# An antibody Fv against an ACT domain-containing protein

An aspartate at the head of a run of four acidic residues marks this site on the target, an ACT domain-containing protein. Nearby lie an asparagine on a helix and a largely hydrophobic strand surface. All structures and binding effects here are model predictions, and experiments might show something different.

Target sequence: MQEFNVSLADKPGELAEVASAVGENGINILGCVGMGRSSASVTMVTDDEEATAKVLKDMGRDFEANELLLTTLSNEPGALAKMATKLSDAGINIISFYIMKMEMDAADVALTTDNPEKTKEILGI

Starting Fv: VH: EVQLQQSGPELVKPGASVKISCKASGYDFTLFKFNWVKQSHGKNLEWIGLIIPFIGYTRYNQKFKGKATLTVDKSSRTAYMELLSLTSEDSAVYYCARSEISRSRADVWGAGTTVTVSS VL: DIQMTQTTSSLSASLGDRVTISCRASQDINEFLHWYQQKPDGTVNLLIFYANKLQSGVPSRFSGSGSGTDYSLTISNLEQEDIATYFCQQVHSNSYTFGGGTKLEIK

This is the structural model for those sequences.
Amino acid sequence: MQEFNVSLADKPGELAEVASAVGENGINILGCVGMGRSSASVTMVTDDEEATAKVLKDMGRDFEANELLLTTLSNEPGALAKMATKLSDAGINIISFYIMKMEMDAADVALTTDNPEKTKEILGI
Amino acid sequence: EVQLQQSGPELVKPGASVKISCKASGYDFTLFKFNWVKQSHGKNLEWIGLIIPFIGYTRYNQKFKGKATLTVDKSSRTAYMELLSLTSEDSAVYYCARSEISRSRADVWGAGTTVTVSS
Amino acid sequence: DIQMTQTTSSLSASLGDRVTISCRASQDINEFLHWYQQKPDGTVNLLIFYANKLQSGVPSRFSGSGSGTDYSLTISNLEQEDIATYFCQQVHSNSYTFGGGTKLEIK
Repeated sequence: MQEFNVSLADKPGELAEVASAVGENGINILGCVGMGRSSASVTMVTDDEEATAKVLKDMGRDFEANELLLTTLSNEPGALAKMATKLSDAGINIISFYIMKMEMDAADVALTTDNPEKTKEILGI
Repeated sequence: EVQLQQSGPELVKPGASVKISCKASGYDFTLFKFNWVKQSHGKNLEWIGLIIPFIGYTRYNQKFKGKATLTVDKSSRTAYMELLSLTSEDSAVYYCARSEISRSRADVWGAGTTVTVSS
Repeated sequence: DIQMTQTTSSLSASLGDRVTISCRASQDINEFLHWYQQKPDGTVNLLIFYANKLQSGVPSRFSGSGSGTDYSLTISNLEQEDIATYFCQQVHSNSYTFGGGTKLEIK
């Protein structure tokens, strides 16, 4: 599963243009973060990564695709800190993190790291 | 081995409902979504909809809204489809099929469940 | 809905033949098309995805091509196990649709 990081020009309508092109091709965005601080970008997760890559390439957009890992945390204080500590102790950096679904006793989460294979091993995923 | 085990044949009366199941085994259930497909008279395939258990998302072919309801039981790794207000037009073989959450292609299919609606 | 048309409903060929199965979309589907094989016992296999990409474990005698509205599946060197019905499916819209199927028989 992949996360797409798409470079945007720092002007109005950039996110709308990307989101519209993705949607017009029958692709649903499952998670999305737009960032416009130091450089403009959108990070997104979709239900069709191969079609997403083709749409972005056809638009001439600069993007990166990174392996996205899915796991479940308890919905209790300190659950994220515990996971982050396990990865930090192994020398792994978390690059991005999303709550995909929040339930009473659990949160279904997605993350990217600088070492996906070792992350899978440590998290048992 | 990767398997989708579907429930057995159903013989039902018009106006009733039926709930058929699709049990997943041999893979990480949370990385996949379930498609449901109707095959009428051994020929035409129709996509009914899909469910993504990990995020609780469903999407339906407009034709089947109000006819089909897709649910999942994560603990038993089982997807369900309920068909309501059955008519003879609902007699068919119904398939479940998995796709990775981030992909559209269905790489593993169940064996199908025959539903027969007879008066 | 995007209509998918397989004009040939039944096709008869000999072992070793090269056969081509056609599929046409009612609008441009940008190569967002998959091919499935349904064996006589009802078993369904994915063959080709995104018009021309071969699924892992599928023999290389299967290939796909096309763009826009016109797509085809080619089977070179036909074998007995290739007796099946072949379906195209578009995945360009939110509501996926299948072609009507092409039944392949061996003479």

Numbering is sequential along each chain, without an antibody scheme. Binder residues are marked heavy or light, and all others belong to the target. The baseline is the best design so far.

## The acidic loop and its aromatic flanks

The first mutant is heavy Ser104Arg + light His92Arg. The serine hydrogen-bonds to Asp48, and the histidine to Asn25 and the Gly26 backbone. The predicted effect is positive, and both mutations enter the baseline. Light Arg92 keeps the histidine's contacts. Heavy Arg104 forms a salt bridge with Asp48 and reaches the Asn25 and Gly26 backbones, while heavy Lys33 loses its bond to Asp47. A long cation plausibly suits this acidic spot, though neither mutation is tested alone.

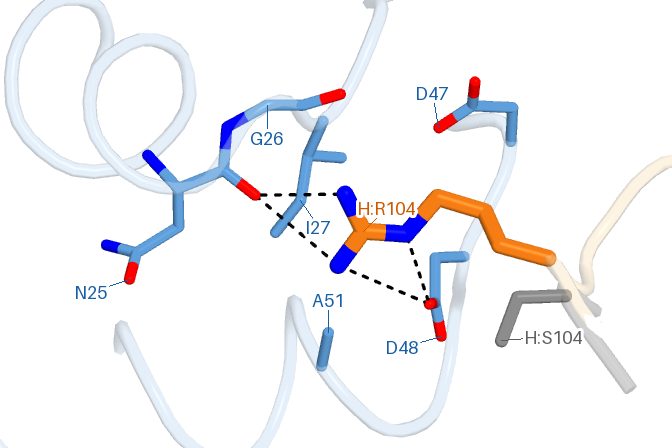
Heavy Ser104Arg beside Asn25, Gly26, Asp47 and Asp48, with the old side chain gray, the new one orange and the target blue. Only one of the repeated predictions is pictured each time, with dashes for its possible hydrogen bonds; the text follows the consensus of the predictions, so the two can differ.

Heavy Arg104Leu + heavy Arg105Tyr + light Asn94Arg replaces the salt-bridge partners of Asp48 and Glu50, plus an asparagine grazing Gly26 and Asn28. The mutant is predicted to bind far worse. It cannot be placed reliably on the target, perhaps because the acidic loop loses complementary charges.

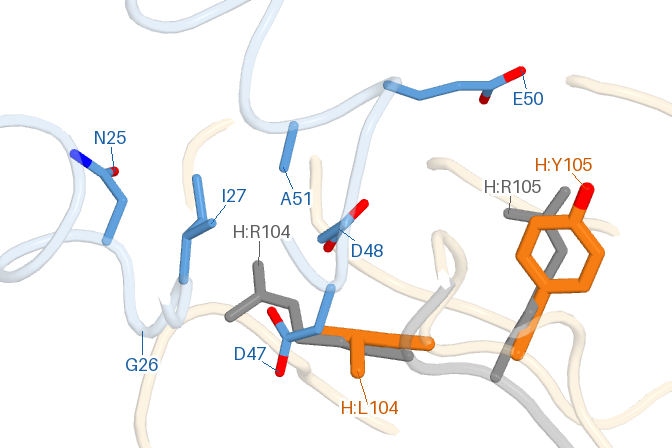
Heavy Arg104Leu + heavy Arg105Tyr near Asp47, Asp48 and Glu50.

Heavy Phe54Glu + light Phe32Asn + light Tyr50Glu changes three aromatics. Heavy Phe54 rests on Leu70, Met100 and Asp108, light Phe32 on Asn25, Ala51 and Lys54, and light Tyr50 contacts Asp48 and Glu50. The combination is predicted to be very harmful, and no dependable pose emerges. Lost packing and repulsion between carboxylates are both plausible causes.

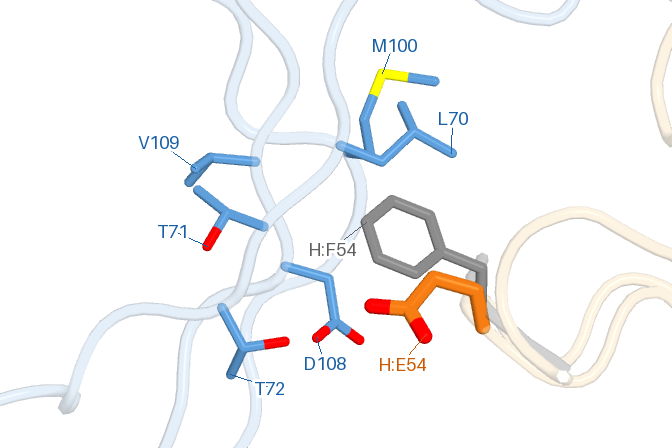
Heavy Phe54Glu, laid onto the earlier design's pose, near Leu70, Met100 and Asp108.

## Heavy CDR2 and the strands

In heavy Pro53Leu + heavy Ile55Val + heavy Tyr57Leu, the original proline skims Lys101, the isoleucine lies against Leu30 and Met100, and the tyrosine hydrogen-bonds to Asn28. Predicted binding is better, so all three are carried forward. Heavy Leu53 makes a backbone hydrogen bond to Lys101, heavy Val55 keeps the packing, and heavy Leu57 only brushes Asn28. Heavy Lys33 gains a salt bridge to Asp47, while heavy Arg59 and heavy Arg103 lose their ion pairs. Removing proline may let the loop settle differently, but the contributions are not separable.

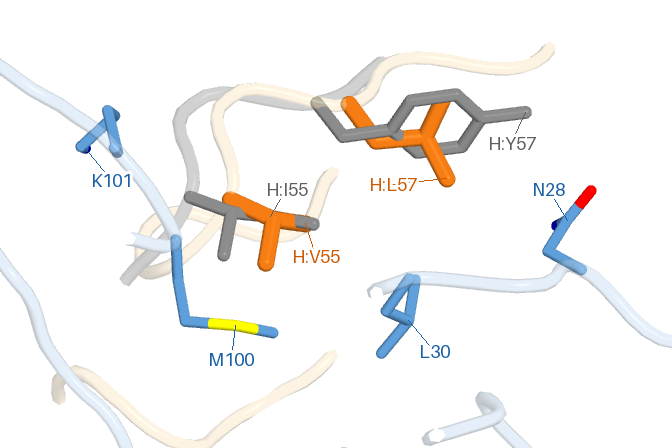
Heavy Ile55Val + heavy Tyr57Leu near Asn28, Leu30, Met100 and Lys101.

## Around Asp47 and Asp48

Heavy Phe32Asp + heavy Arg103Lys + heavy Arg104Ser alters a phenylalanine with no stable target contact, an arginine paired backbone to backbone with Asp47, and the arginine bridging to Asp48. The predicted effect is negative. Heavy Lys103 preserves the pairing, and heavy Ser104 bonds to Asp48 but cannot reach Asn25 or Gly26. The bond from heavy Leu53 to Lys101 also goes. Either the shorter reach or the added acid could matter.

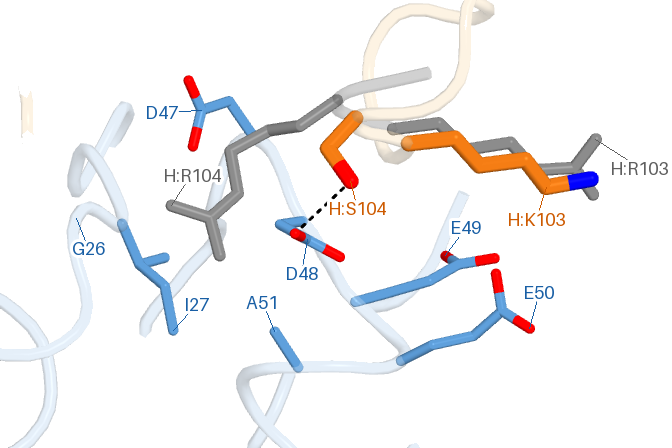
Heavy Arg104Ser + heavy Arg103Lys near Gly26, Asp47, Asp48 and Glu50.

The same arginines, facing Asp47 and Asp48, change in heavy Arg103Ser + heavy Arg104Gly. This mutant is predicted to bind much worse. Both new residues hardly meet the aspartates, and even the backbone pairing disappears. Lost charge and a floppier loop probably combine.

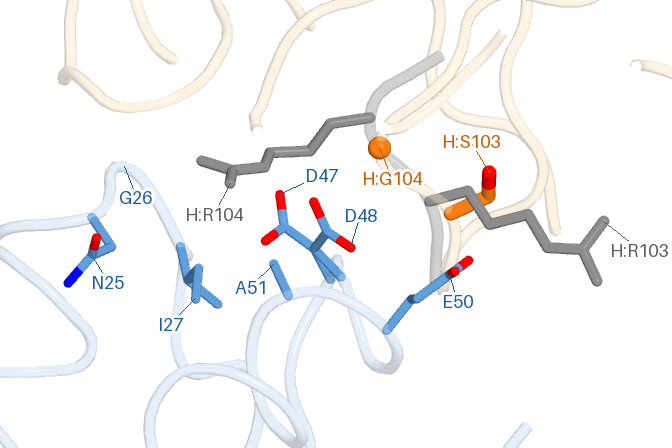
Heavy Arg104Gly + heavy Arg103Ser near Asn25, Asp47 and Asp48.

Heavy Lys33Arg + heavy Leu57Gly + light Arg92Lys involves a lysine bonded to Asp47, a leucine grazing Asn28, and an arginine bonded to Asn25 and Gly26. The predicted effect is strongly negative. Heavy Arg33 keeps the Asp47 salt bridge but loses the backbone contact, heavy Gly57 makes no lasting contact, and light Lys92 drops the Asn25 hydrogen bond. Even swaps that conserve charge may upset hydrogen-bond geometry.

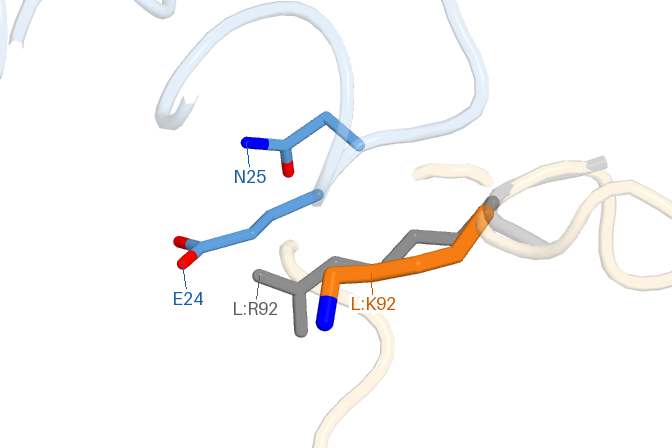
Light Arg92Lys beside Glu24 and Asn25.

## Glu49, Lys54 and the Leu70 patch

In heavy Ser102Ile + light Glu31Asp, the serine starts against Glu49, their backbones paired, and the glutamate only skirts Lys54. The pair is predicted to be harmful. Heavy Ile102 keeps those contacts and adds Met1, while heavy Val55 leaves Met100. The branched side chain might shift the fit.

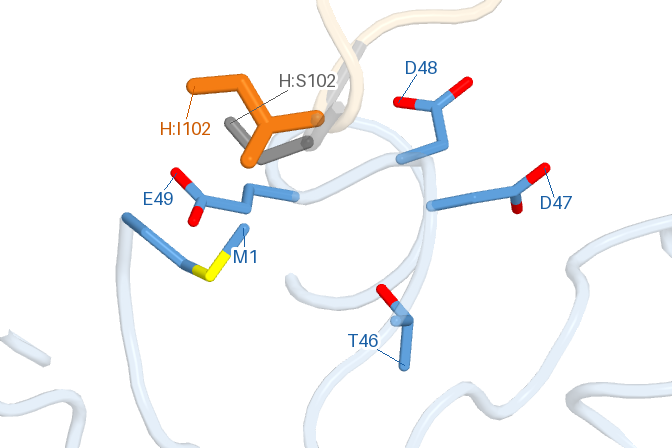
Heavy Ser102Ile near Met1, Thr46 and Glu49.

Heavy Phe54Lys + heavy Ser102Asn replaces the ring on Leu70, Met100 and Asp108, together with the serine on Glu49. Predicted binding is far worse. Heavy Asn102 adds a hydrogen bond to Glu49, and heavy Lys54 forms a salt bridge with Asp108 but abandons Leu70 and Met100. Heavy Leu31 and heavy Val55 lose their packing there too. The new polar contacts apparently cannot repay the loss of hydrophobic burial.

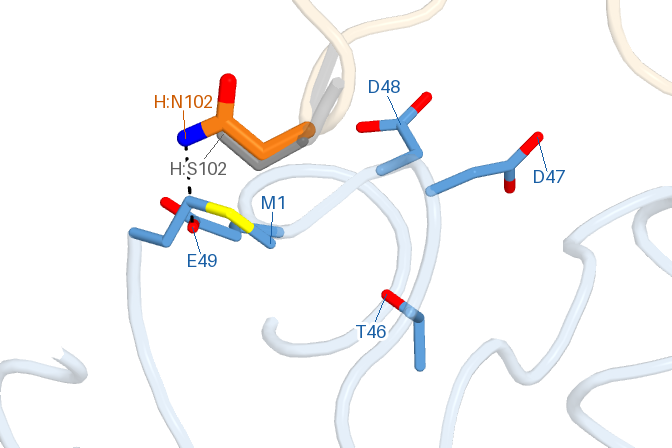
Heavy Ser102Asn near Met1, Asp48 and Glu49.

Light Glu31Asp alone shortens the glutamate at the fringe of Lys54. It is predicted to be harmless but brings no gain, so the baseline stands. Contact stays marginal, which points to heavy Ser102Ile as the costly half of the earlier pair.

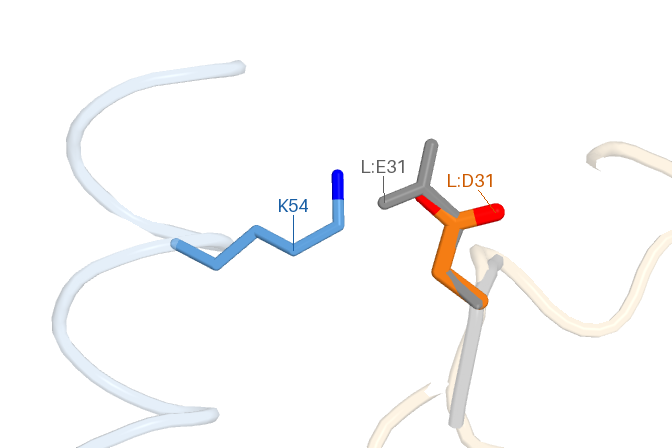
Light Glu31Asp beside Lys54.

Heavy Leu31Lys changes a leucine that leans on Leu70. The mutation is predicted to be helpful and joins the baseline. Lysine retains the packing and hydrogen-bonds to the Leu70 backbone, while heavy Phe54 gains contact with Thr71. Its aliphatic stem probably stands in for leucine while its amine finds a carbonyl.

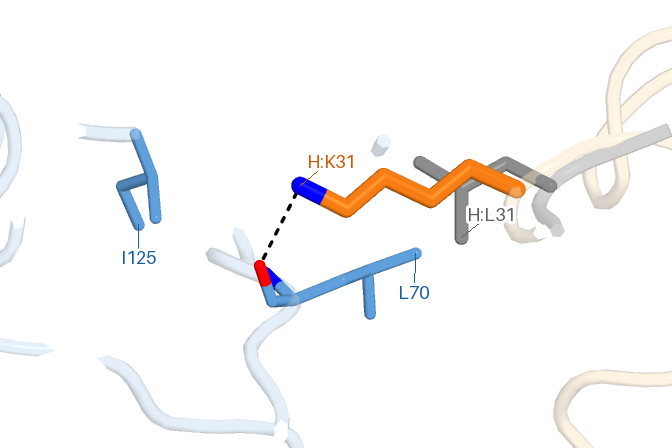
Heavy Leu31Lys near Leu70 and Ile125.

## Heavy Arg103 and the acidic loop

In the current baseline, heavy Arg103 pairs with the Asp47 backbone and forms a salt bridge with Glu50. Heavy Arg103Val is predicted to bind worse. The backbone bond survives without the salt bridge. A short, branched, neutral side chain likely suits these acidic surroundings poorly.

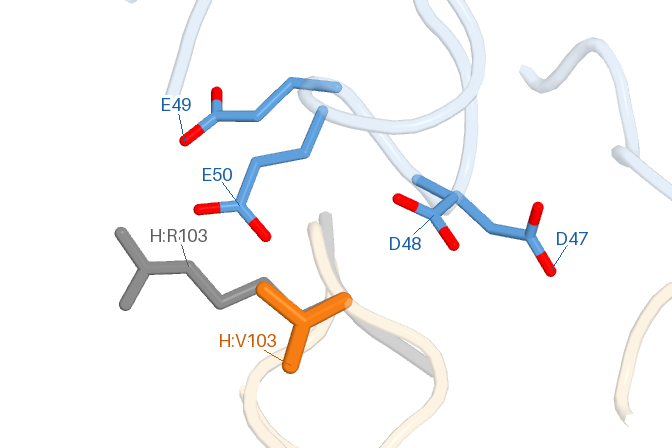
Heavy Arg103Val along Asp47, Asp48, Glu49 and Glu50.

Heavy Arg103Tyr + light Phe32Ser + light Arg92Ile changes that arginine and two residues lying against Asn25. The predicted effect is large and negative. Heavy Tyr103 keeps the backbone bond and contacts Glu49 and Glu50, but light Ser32 loses hold of the target and light Ile92 lacks the Asn25 hydrogen bond. Uncovering the helices may compound the lost charge.

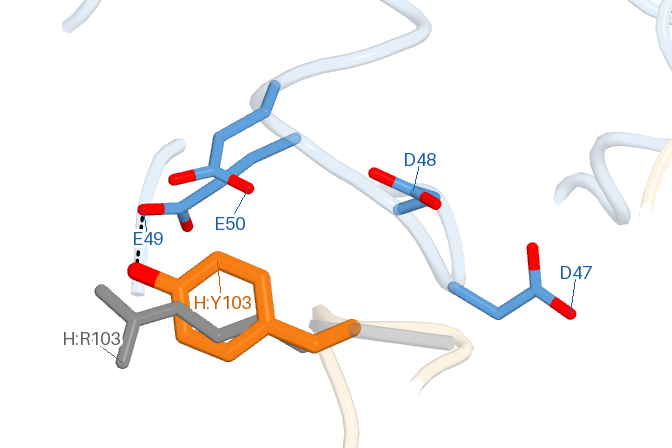
Heavy Arg103Tyr near Asp47, Glu49 and Glu50.

Heavy Lys33Arg + heavy Arg103Lys exchanges the cations paired with Asp47 and Glu50. The mutant is predicted to bind worse. Heavy Arg33 reproduces the lysine's contacts, and heavy Lys103 keeps only the backbone bond. These contacts do not settle the cause.

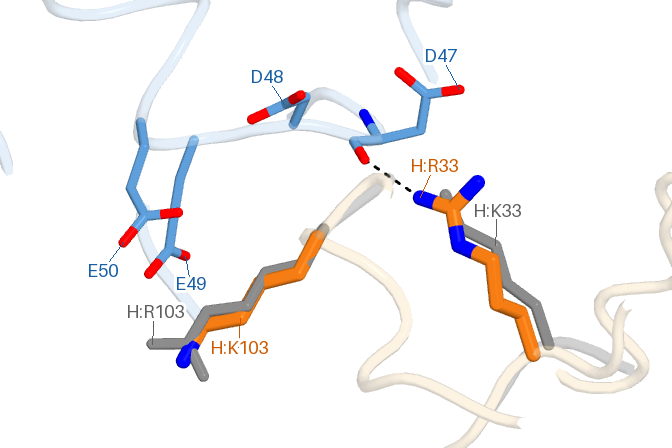
Heavy Arg103Lys + heavy Lys33Arg near Asp47 and Glu50.

Heavy Arg103Lys on its own replaces the arginine touching Asp47 and Glu50. The predicted effect is about neutral, and the baseline keeps arginine. The Glu50 salt bridge goes, as with valine, so nearby positive charge may matter more than that particular pairing. This also implicates heavy Lys33Arg in the preceding mutant, for reasons its contacts do not reveal.

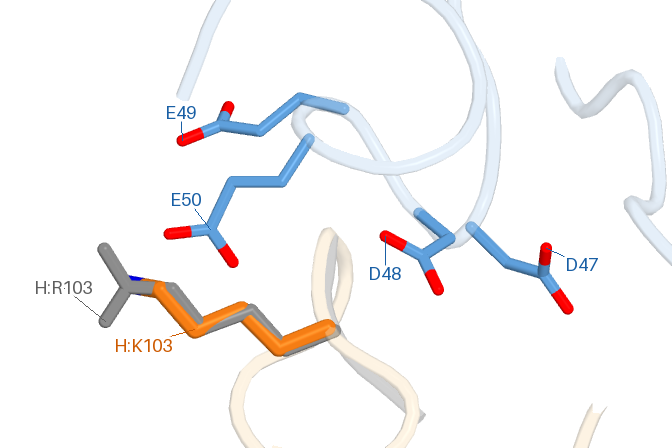
Heavy Arg103Lys along Asp47, Asp48, Glu49 and Glu50.

## Heavy CDR2 and the light-chain loops

Heavy Val55Ile + heavy Leu57Ser + light Tyr96Trp alters a valine on Met100, a leucine brushing Asn28 and Leu30, and a tyrosine just reaching Asp47. The set is predicted to be harmful. Heavy Ile55 still meets Met100, while the other two make no stable contact. Heavy Lys31, heavy Lys33 and heavy Leu53 each lose a polar interaction, suggesting a shift in how the Fv sits.

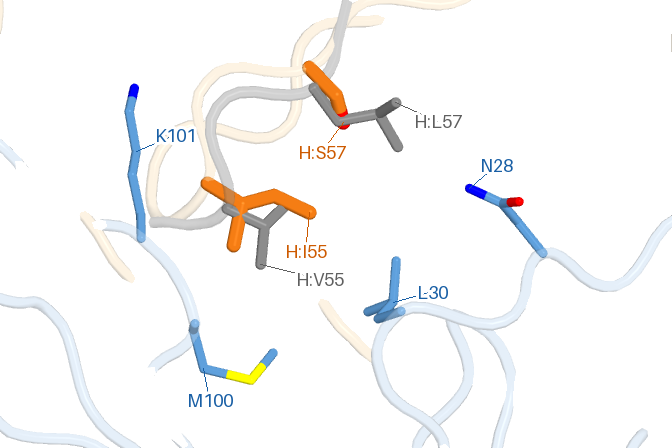
Heavy Val55Ile + heavy Leu57Ser near Asn28, Leu30 and Met100.

Heavy Phe54Asn + light Phe32Tyr + light Val91Leu changes the ring spread over the strands, the ring on the helices, and a valine grazing Asn25. Binding is predicted to be much worse. Heavy Asn54 touches only Asp108, whereas light Tyr32 preserves its packing and light Leu91 stays peripheral. Losing the heavy-chain ring is the likeliest cause, though it is not isolated.

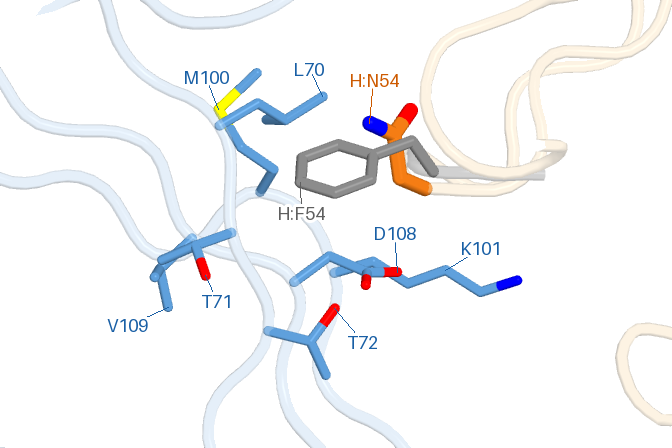
Heavy Phe54Asn near Leu70, Thr71, Met100, Asp108 and Val109.

## The whole interface

The best design carries heavy Leu31Lys + heavy Pro53Leu + heavy Ile55Val + heavy Tyr57Leu + heavy Ser104Arg + light His92Arg. It is predicted to bind far better than the start, with a confidently modelled interface.

Final Fv: VH: EVQLQQSGPELVKPGASVKISCKASGYDFTKFKFNWVKQSHGKNLEWIGLIILFVGLTRYNQKFKGKATLTVDKSSRTAYMELLSLTSEDSAVYYCARSEISRRRADVWGAGTTVTVSS VL: DIQMTQTTSSLSASLGDRVTISCRASQDINEFLHWYQQKPDGTVNLLIFYANKLQSGVPSRFSGSGSGTDYSLTISNLEQEDIATYFCQQVRSNSYTFGGGTKLEIK

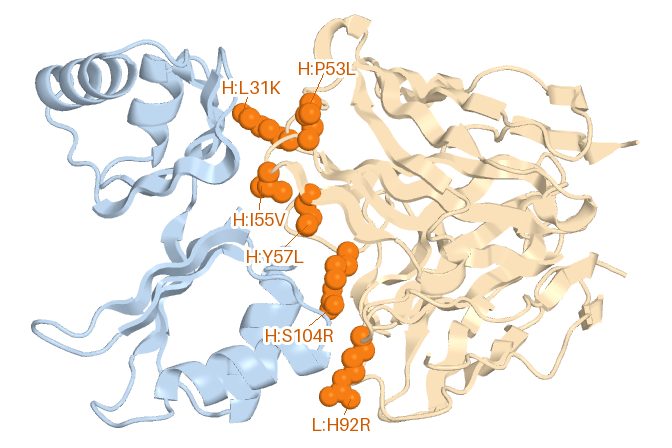
The final complex, with the target pale blue, the binder pale orange and side chains that differ from the start as orange spheres.

The predictions favor positive charge along the target's Asp47 to Glu50 loop: lysine at heavy 33, arginine at heavy 104 and 105, and either at heavy 103. Heavy 102 and 103 also pair with the loop's backbone, with serine apparently preferred to isoleucine at heavy 102.

On the strands, they favor phenylalanine at heavy 54 over Leu70 and Met100, supported by the leucine, valine and leucine set at heavy 53, 55 and 57. Lysine at heavy 31 adds a hydrogen bond without sacrificing packing. Toward the helices, the favored design has aromatics at light 32 and 50, and arginine at light 92 bonded to Asn25.

The predictions argue against stripping cations from heavy CDR3 or trading interface aromatics for polar side chains, although most of that evidence comes from combined mutations. An extra salt bridge or a conserved charge does not by itself ensure that predicted binding holds up.